User: What surface of the target, a fungal SUI1 domain-containing protein, does this nanobody cover?

Target: MDPLTSASIDPFAEADEDTGETKQAQNYIHIRIQQRNGRKTLTTVQGLPKKFDQKKILKVIKKQFACNGTIVADSEMGEVIQLQGDQRKVVQEFLINKKEGLGLDAKTIKVHGF

Starting nanobody: DVQLVESGGGLVHPGGSLRLSCAASGRSISLYDMGWFRQAPGKDREFVAAILRSDGSTYYADSVQGRFTISRDNDKNSVYLQMNSLKPEDTAVYYCAATNPLLRTDDKENYEYWGRGTQVTVSS

A model of the two together, with the target as the first chain:
Amino acid sequence: MDPLTSASIDPFAEADEDTGETKQAQNYIHIRIQQRNGRKTLTTVQGLPKKFDQKKILKVIKKQFACNGTIVADSEMGEVIQLQGDQRKVVQEFLINKKEGLGLDAKTIKVHGF
Amino acid sequence: DVQLVESGGGLVHPGGSLRLSCAASGRSISLYDMGWFRQAPGKDREFVAAILRSDGSTYYADSVQGRFTISRDNDKNSVYLQMNSLKPEDTAVYYCAATNPLLRTDDKENYEYWGRGTQVTVSS
Repeated sequence: MDPLTSASIDPFAEADEDTGETKQAQNYIHIRIQQRNGRKTLTTVQGLPKKFDQKKILKVIKKQFACNGTIVADSEMGEVIQLQGDQRKVVQEFLINKKEGLGLDAKTIKVHGF
Repeated sequence: DVQLVESGGGLVHPGGSLRLSCAASGRSISLYDMGWFRQAPGKDREFVAAILRSDGSTYYADSVQGRFTISRDNDKNSVYLQMNSLKPEDTAVYYCAATNPLLRTDDKENYEYWGRGTQVTVSS
């Protein structure tokens, strides 16, 4: 894929890599917002550790947040959770929550576009 | 925390059957995905079967598919493994384990709580 001078819509939101999230050689979980088909907003969650079952996680997220969602596969990024709407805050809270979520360390999560 | 205690192991002839039980205490098994693992002498602990908390779906290692059945009884806070058509290669210590229901069930590194195991020996 040829580089572009300005980012177009990309479901994996690679334009935010300049924030320094990769310079420490850490695996970050990226929560991004994207517009698709004009005005519709999607939230993507990329980089969940392989120990997690993404289908189970999506099922819980859809139930708790009453939103639509799907998992898409990418040859470079692996499985990516896509959610309808701007779900960035509720997803971040779910990933961190030790009781009803994944119990992840907040510093391993990058939320883009705030 | 949940404590897990396995029972029901023993010596059985090839082709025989055994039923393992895993009694849990401290917390309800309804909070976890539950699994059985086994470890033969000199080998690494391997996945046998799992049952999901969400809908009761079950998963099995290829080597036991069709012969073993995992089940649970939330009222008794117990998990079971029915083992039929046993073979000498099923000889192992069998462990009951519990994991966070958002983790993969076939990876032993995901399981936080383990029983101490029960010996199953299949020998002529």

Model: A lysine-rich patch around target K51 to I57, plus target G101 and L102. Binder L102 lies against I57, binder L103 rests on K51 and F52, and binder D33 forms a salt bridge with K56. Numbering is sequential along each chain, without an antibody scheme. All structures and outcomes here are computed, not measured.

User: What does D55→I/P101→M do to the binder?

Model: The predicted effect is strongly negative. Binder D55 in CDR2 only grazes target K59, while P101 in CDR3 makes a backbone hydrogen bond to target K56. Losing proline's rigidity may unsettle the loop, but this candidate has no reliable pose to show it. The start remains the baseline.

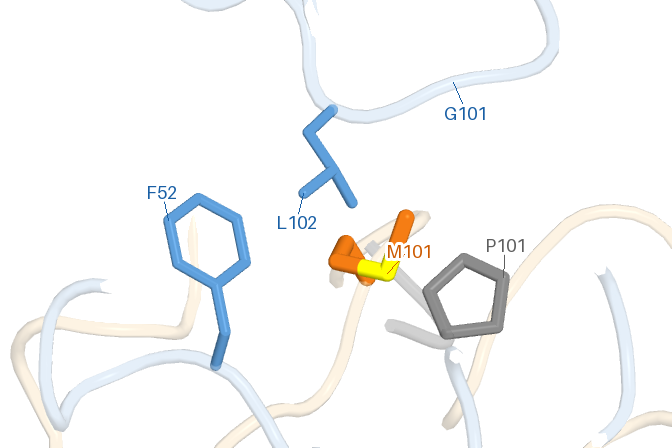
P101→M near target F52, G101 and L102, with the variant laid onto the earlier pose (old side chain gray, new orange, target blue). Throughout, dashed lines are the polar contacts of just the one model drawn; the text follows the consensus of the predictions, so the two can differ.

User: And L52→Y/L102→A?

Model: Computed binding goes down sharply. Binder L52 leans on target K56, and binder L102 fills the space among target K56, I57, G101 and L102. Alanine would leave much of that empty, though with no dependable model, tyrosine could also be responsible.

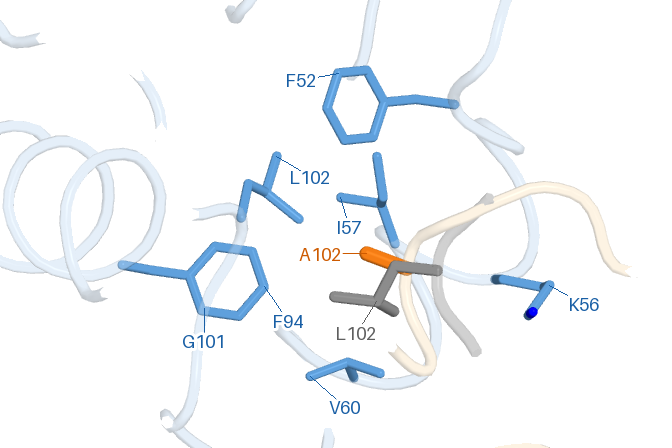
L102→A with target F52, K56, I57 and L102.

User: What about D55→F/N100→R/L102→F/T105→S?

Model: The calculation favors it, and it becomes the baseline. Binder F102 keeps leucine's contacts, including the backbone hydrogen bond to target D53, and also reaches V60 and F94. Binder F55 lies across target K59, V60 and K63, plausibly because lysine's long carbon chain suits a ring.

Binder R100 hydrogen-bonds to the backbone of target G101 and L102, where asparagine hardly made contact, and binder S105 bonds to K56. Binder Y59 now touches K56 too, although D33 and P101 lose their bonds to it. No single substitution can take the credit.

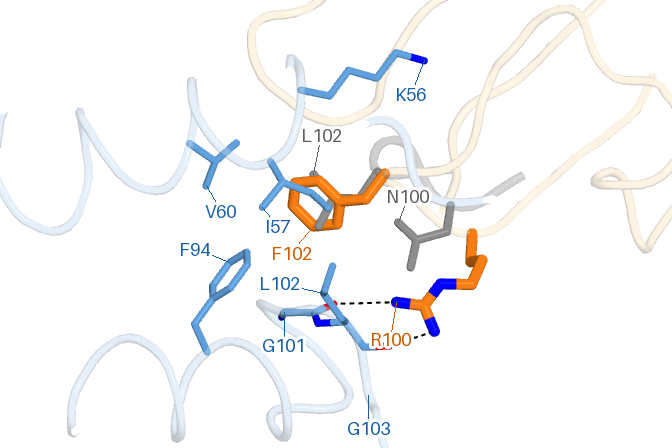
L102→F and N100→R with target I57, V60, F94, G101 and L102.

User: How does F55→D/R100→P/F102→L/E112→L compare?

Model: The predicted effect is negative, so the baseline stands. Binder L102 no longer reaches target V60, F94 or G101, and P100 touches target P11 instead of donating arginine's hydrogen bonds. Binder D55 trades the ring's packing for a salt bridge with target K59, and L112 finds target S8 and D10. These gains apparently cannot cover the losses.

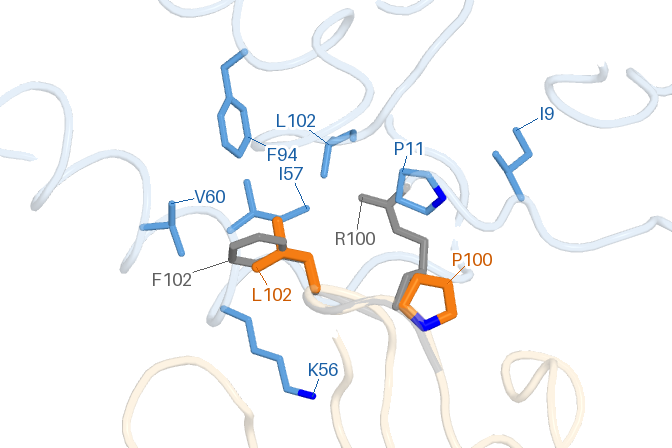
F102→L and R100→P with target P11, V60 and F94, the old binder laid onto the new pose.

User: What happens with L52→F/F102→W?

Model: It is heavily disfavored by the calculation, with no trustworthy placement. Tryptophan may overfill the hollow by target I57, V60 and F94, or binder F52 may crowd target K56, which leucine already touches.

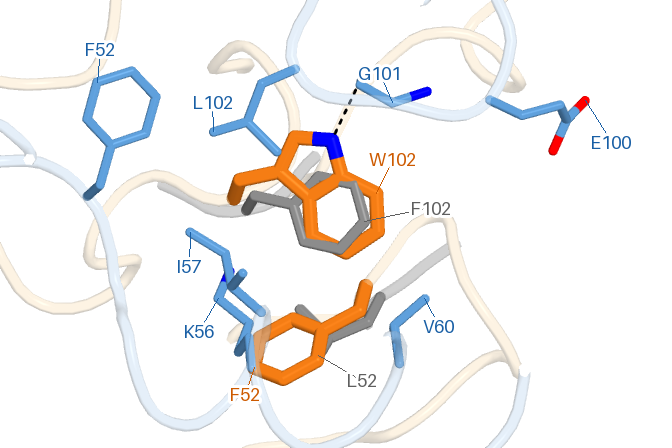
F102→W and L52→F with target K56, I57 and V60.

User: And R100→W/N110→D?

Model: Computed binding falls steeply, and the pose is uncertain. Tryptophan probably cannot reproduce the bonds from binder R100 to the target backbone. Binder N110 only brushes target K51, and an acid near that lysine does not rescue the pair.

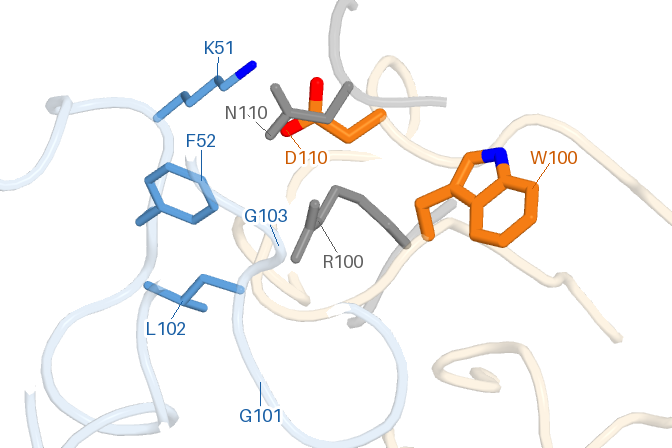
R100→W and N110→D with target K51, G101 and L102.

User: What does T99→A/E112→D do?

Model: The predicted effect is positive, and both substitutions enter the baseline. Binder D112 rests on target A15, where the longer glutamate had no stable partner. Binder position 99 has no lasting contact either way. Elsewhere, binder R27 bonds to the backbone of target P11, and binder D1 bonds through a backbone group to target E14, despite their like charges. The target's N-terminal stretch seems to settle against the nanobody.

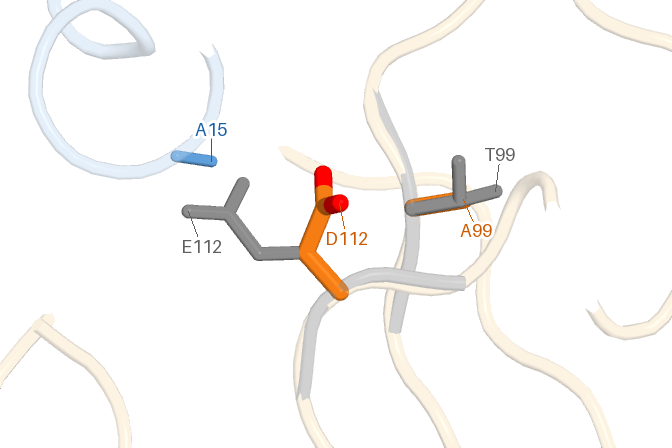
E112→D and T99→A with target A15, the old binder laid onto the new pose.

User: How about L31→V/Y32→R/L52→M/F102→P?

Model: The calculation strongly disfavors it and yields no credible complex. Binder L31 and Y32 in CDR1 cover target P11 and F12, and L52 touches target K56. Proline at binder 102 removes both the ring and the backbone NH, probably costing packing and the bond to target D53, but the causes cannot be separated.

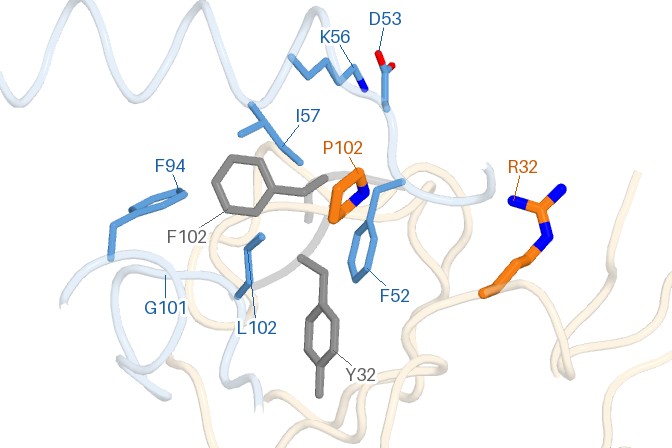
F102→P and Y32→R with target D53, I57 and F94.

User: And L52→S/A99→L?

Model: Computed binding goes up, making this the baseline. Neither new residue holds a target contact, so the effect looks indirect. Binder 52 stops touching target K56, and binder D33 regains its salt bridge to that lysine, perhaps because serine leaves room. Binder R53 pairs with target E100, and R104 packs against K51 again. Hydrogen bonds from binder R100 to target G101 and binder Y113 to target E14 disappear.

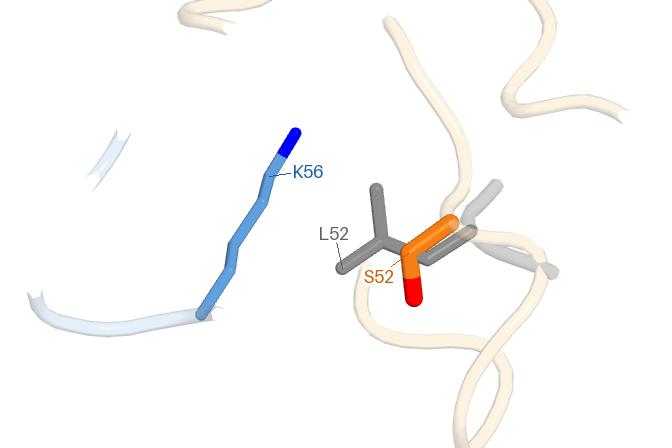
L52→S beside target K56.

User: What comes of L31→M/Y32→W/D33→N/L103→Q?

Model: A large negative effect is predicted, without a settled pose. Binder N33 lacks the charge that pairs with target K56, and Q103 puts a polar group where leucine covers target K51 and F52. The CDR1 substitutions beside target P11 and F12 may contribute too.

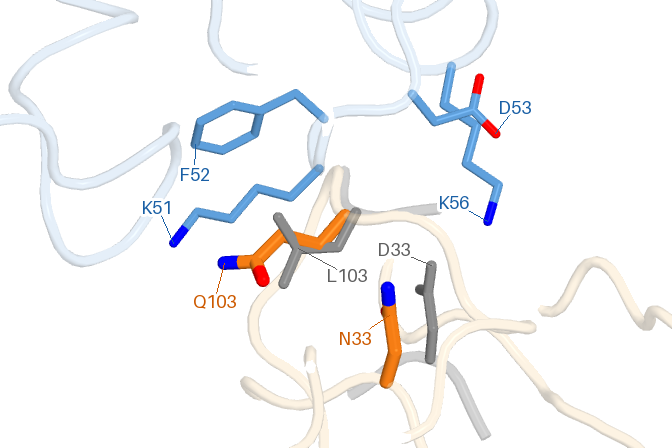
L103→Q and D33→N with target K51, F52 and K56.

User: What about R53→K/R100→K/L103→E/D112→Y?

Model: Computed binding drops a long way. In the baseline, binder R100 lies on target F12, pairs with D16 and bonds to the backbone of target L102. Lysine keeps none of this, suggesting that arginine's flat, multi-donor tip matters beyond its charge. Binder K53 likewise loses target E100, and Y112 leaves A15. Binder E103 gains a salt bridge with target K51, but binder R27 and Y32 release P11 and F12.

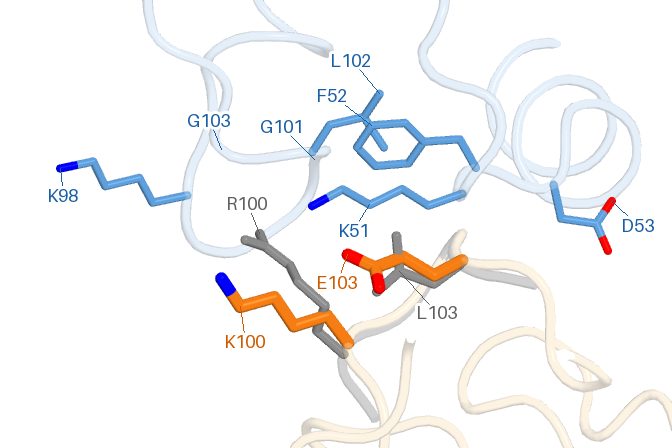
L103→E and R100→K with target K51, F52 and L102.

User: And R100→Q/L103→V?

Model: This is strongly disfavored by the calculation. Binder V103 retains leucine's partners, and Q100 still bonds to the backbone of target L102. However, glutamine loses target F12 and D16, and binder R27 and Y32 again let go, hinting that arginine helps hold the target's N-terminal stretch.

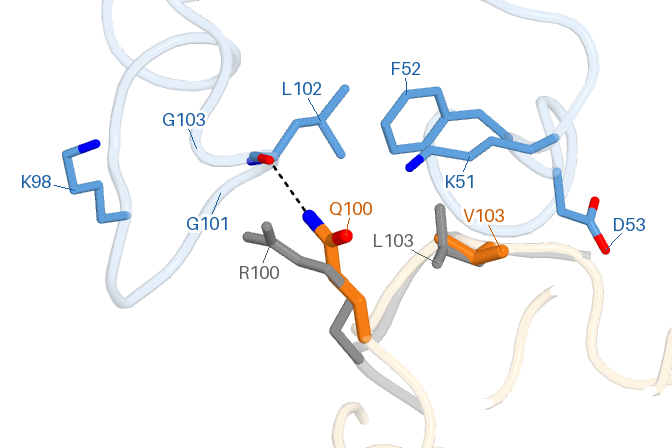
L103→V and R100→Q with target K51, F52 and L102.

User: How does S54→W/F102→W/L103→E/N110→E fare?

Model: The predicted effect is very negative, and no placement is convincing. Binder S54 only skims target V60, while N110 bonds to the backbone of target K51. The substitutions add bulk near V60 and acids near K51. Crowding at binder 102 is again possible, but not isolated.

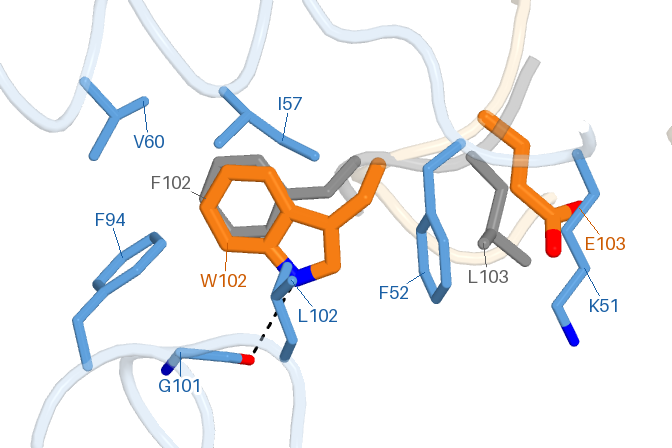
F102→W and L103→E with target K51, F52, V60 and F94.

User: What does R100→G/L103→R do?

Model: Computed binding goes down substantially. Binder G100 loses all of arginine's contacts, and the CDR1 hold on target P11 and F12 goes too. Binder R103 still touches target F52 but brings positive charge beside K51, which is likely repulsive. A new bond from binder R104 to the backbone of target K50 does not compensate.

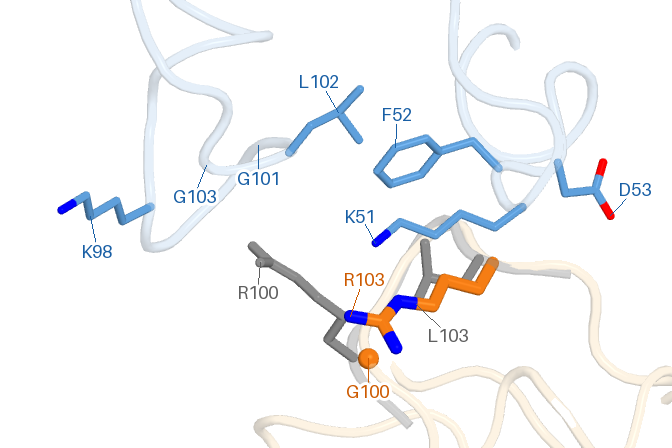
L103→R and R100→G with target K51, F52 and L102.

User: And Y32→R/F55→S/P101→V/F102→S?

Model: The calculation disfavors it by a wide margin, leaving the pose unresolved. Binder Y32 and P101 cover target F12, F55 covers K59, V60 and K63, and F102 fills the hollow by I57. Removing these rings together probably strips away too much nonpolar packing.

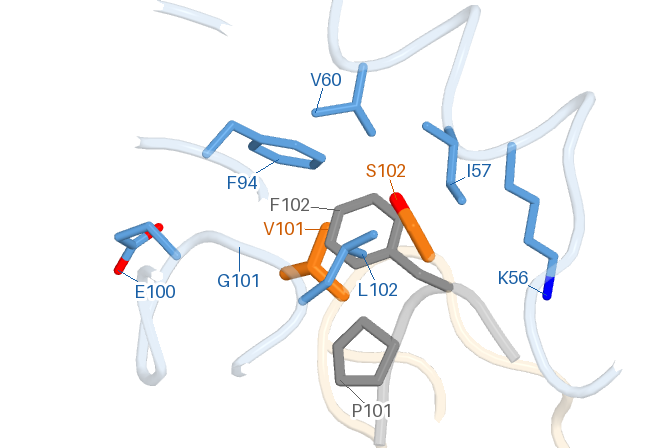
F102→S and P101→V with target I57, V60 and F94.

User: What about L31→F/P101→Q?

Model: The predicted effect is large and negative. Binder L31 only lightly touches target P11 and F12, whereas P101 sits against F12. Neither replacement keeps a stable contact, and binder R27 and Y32 lose theirs. Proline may support this patch through both shape and rigidity, though it is never changed alone.

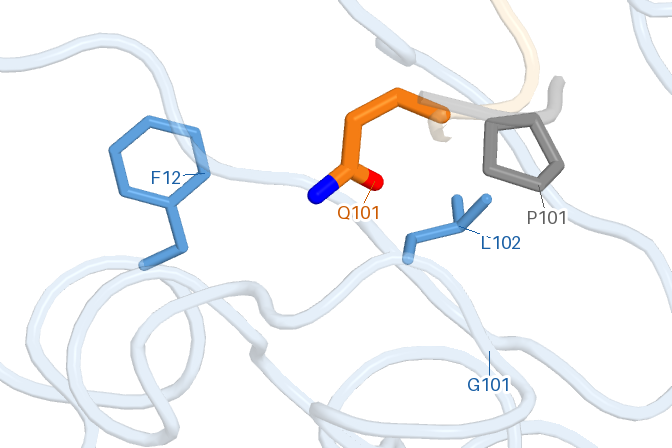
P101→Q with target F12, G101 and L102.

User: Which design is best overall?

Model: The baseline carrying L52→S/D55→F/T99→L/N100→R/L102→F/T105→S/E112→D relative to the start. Its predicted binding is far better, and its interface is modelled with confidence.

Its sequence: DVQLVESGGGLVHPGGSLRLSCAASGRSISLYDMGWFRQAPGKDREFVAAISRSFGSTYYADSVQGRFTISRDNDKNSVYLQMNSLKPEDTAVYYCAALRPFLRSDDKENYDYWGRGTQVTVSS

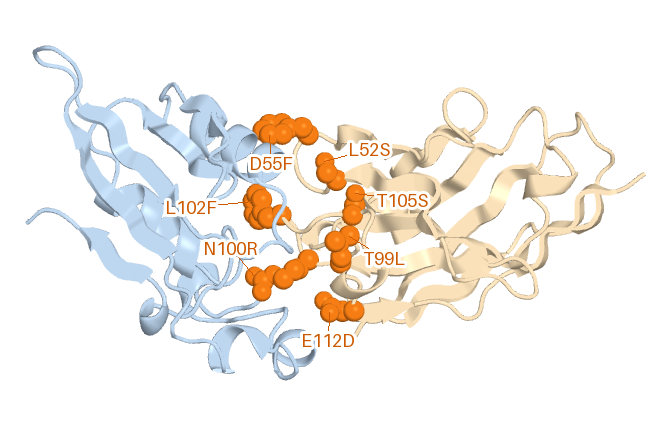
The whole final complex, with the target pale blue, the binder pale orange and side chains that differ from the start as orange spheres.

User: What does this target want from a binder?

Model: The predictions favor a CDR3 core with phenylalanine at binder 102 against target I57, V60 and F94, leucine at 103 over target K51 and F52, and backbone bonds to target K51 and D53. They favor arginine at binder 100, linking target F12, D16 and L102, with binder P101 and Y32 also covering F12 and a short acid at 112 by target A15.

Around that core, they favor an aromatic ring at binder 55 across target K59 to K63, an acid at 33 for target K56, and arginine at 53 for target E100. Serine at binder 52 is favored together with leucine at 99.

They disfavor candidates that replace binder R100 or P101, shrink or enlarge F102, or put polar or charged residues at 103. A new salt bridge to a target lysine does not offset losses elsewhere in these models. Because substitutions always come in groups, each preference for a single position is an inference.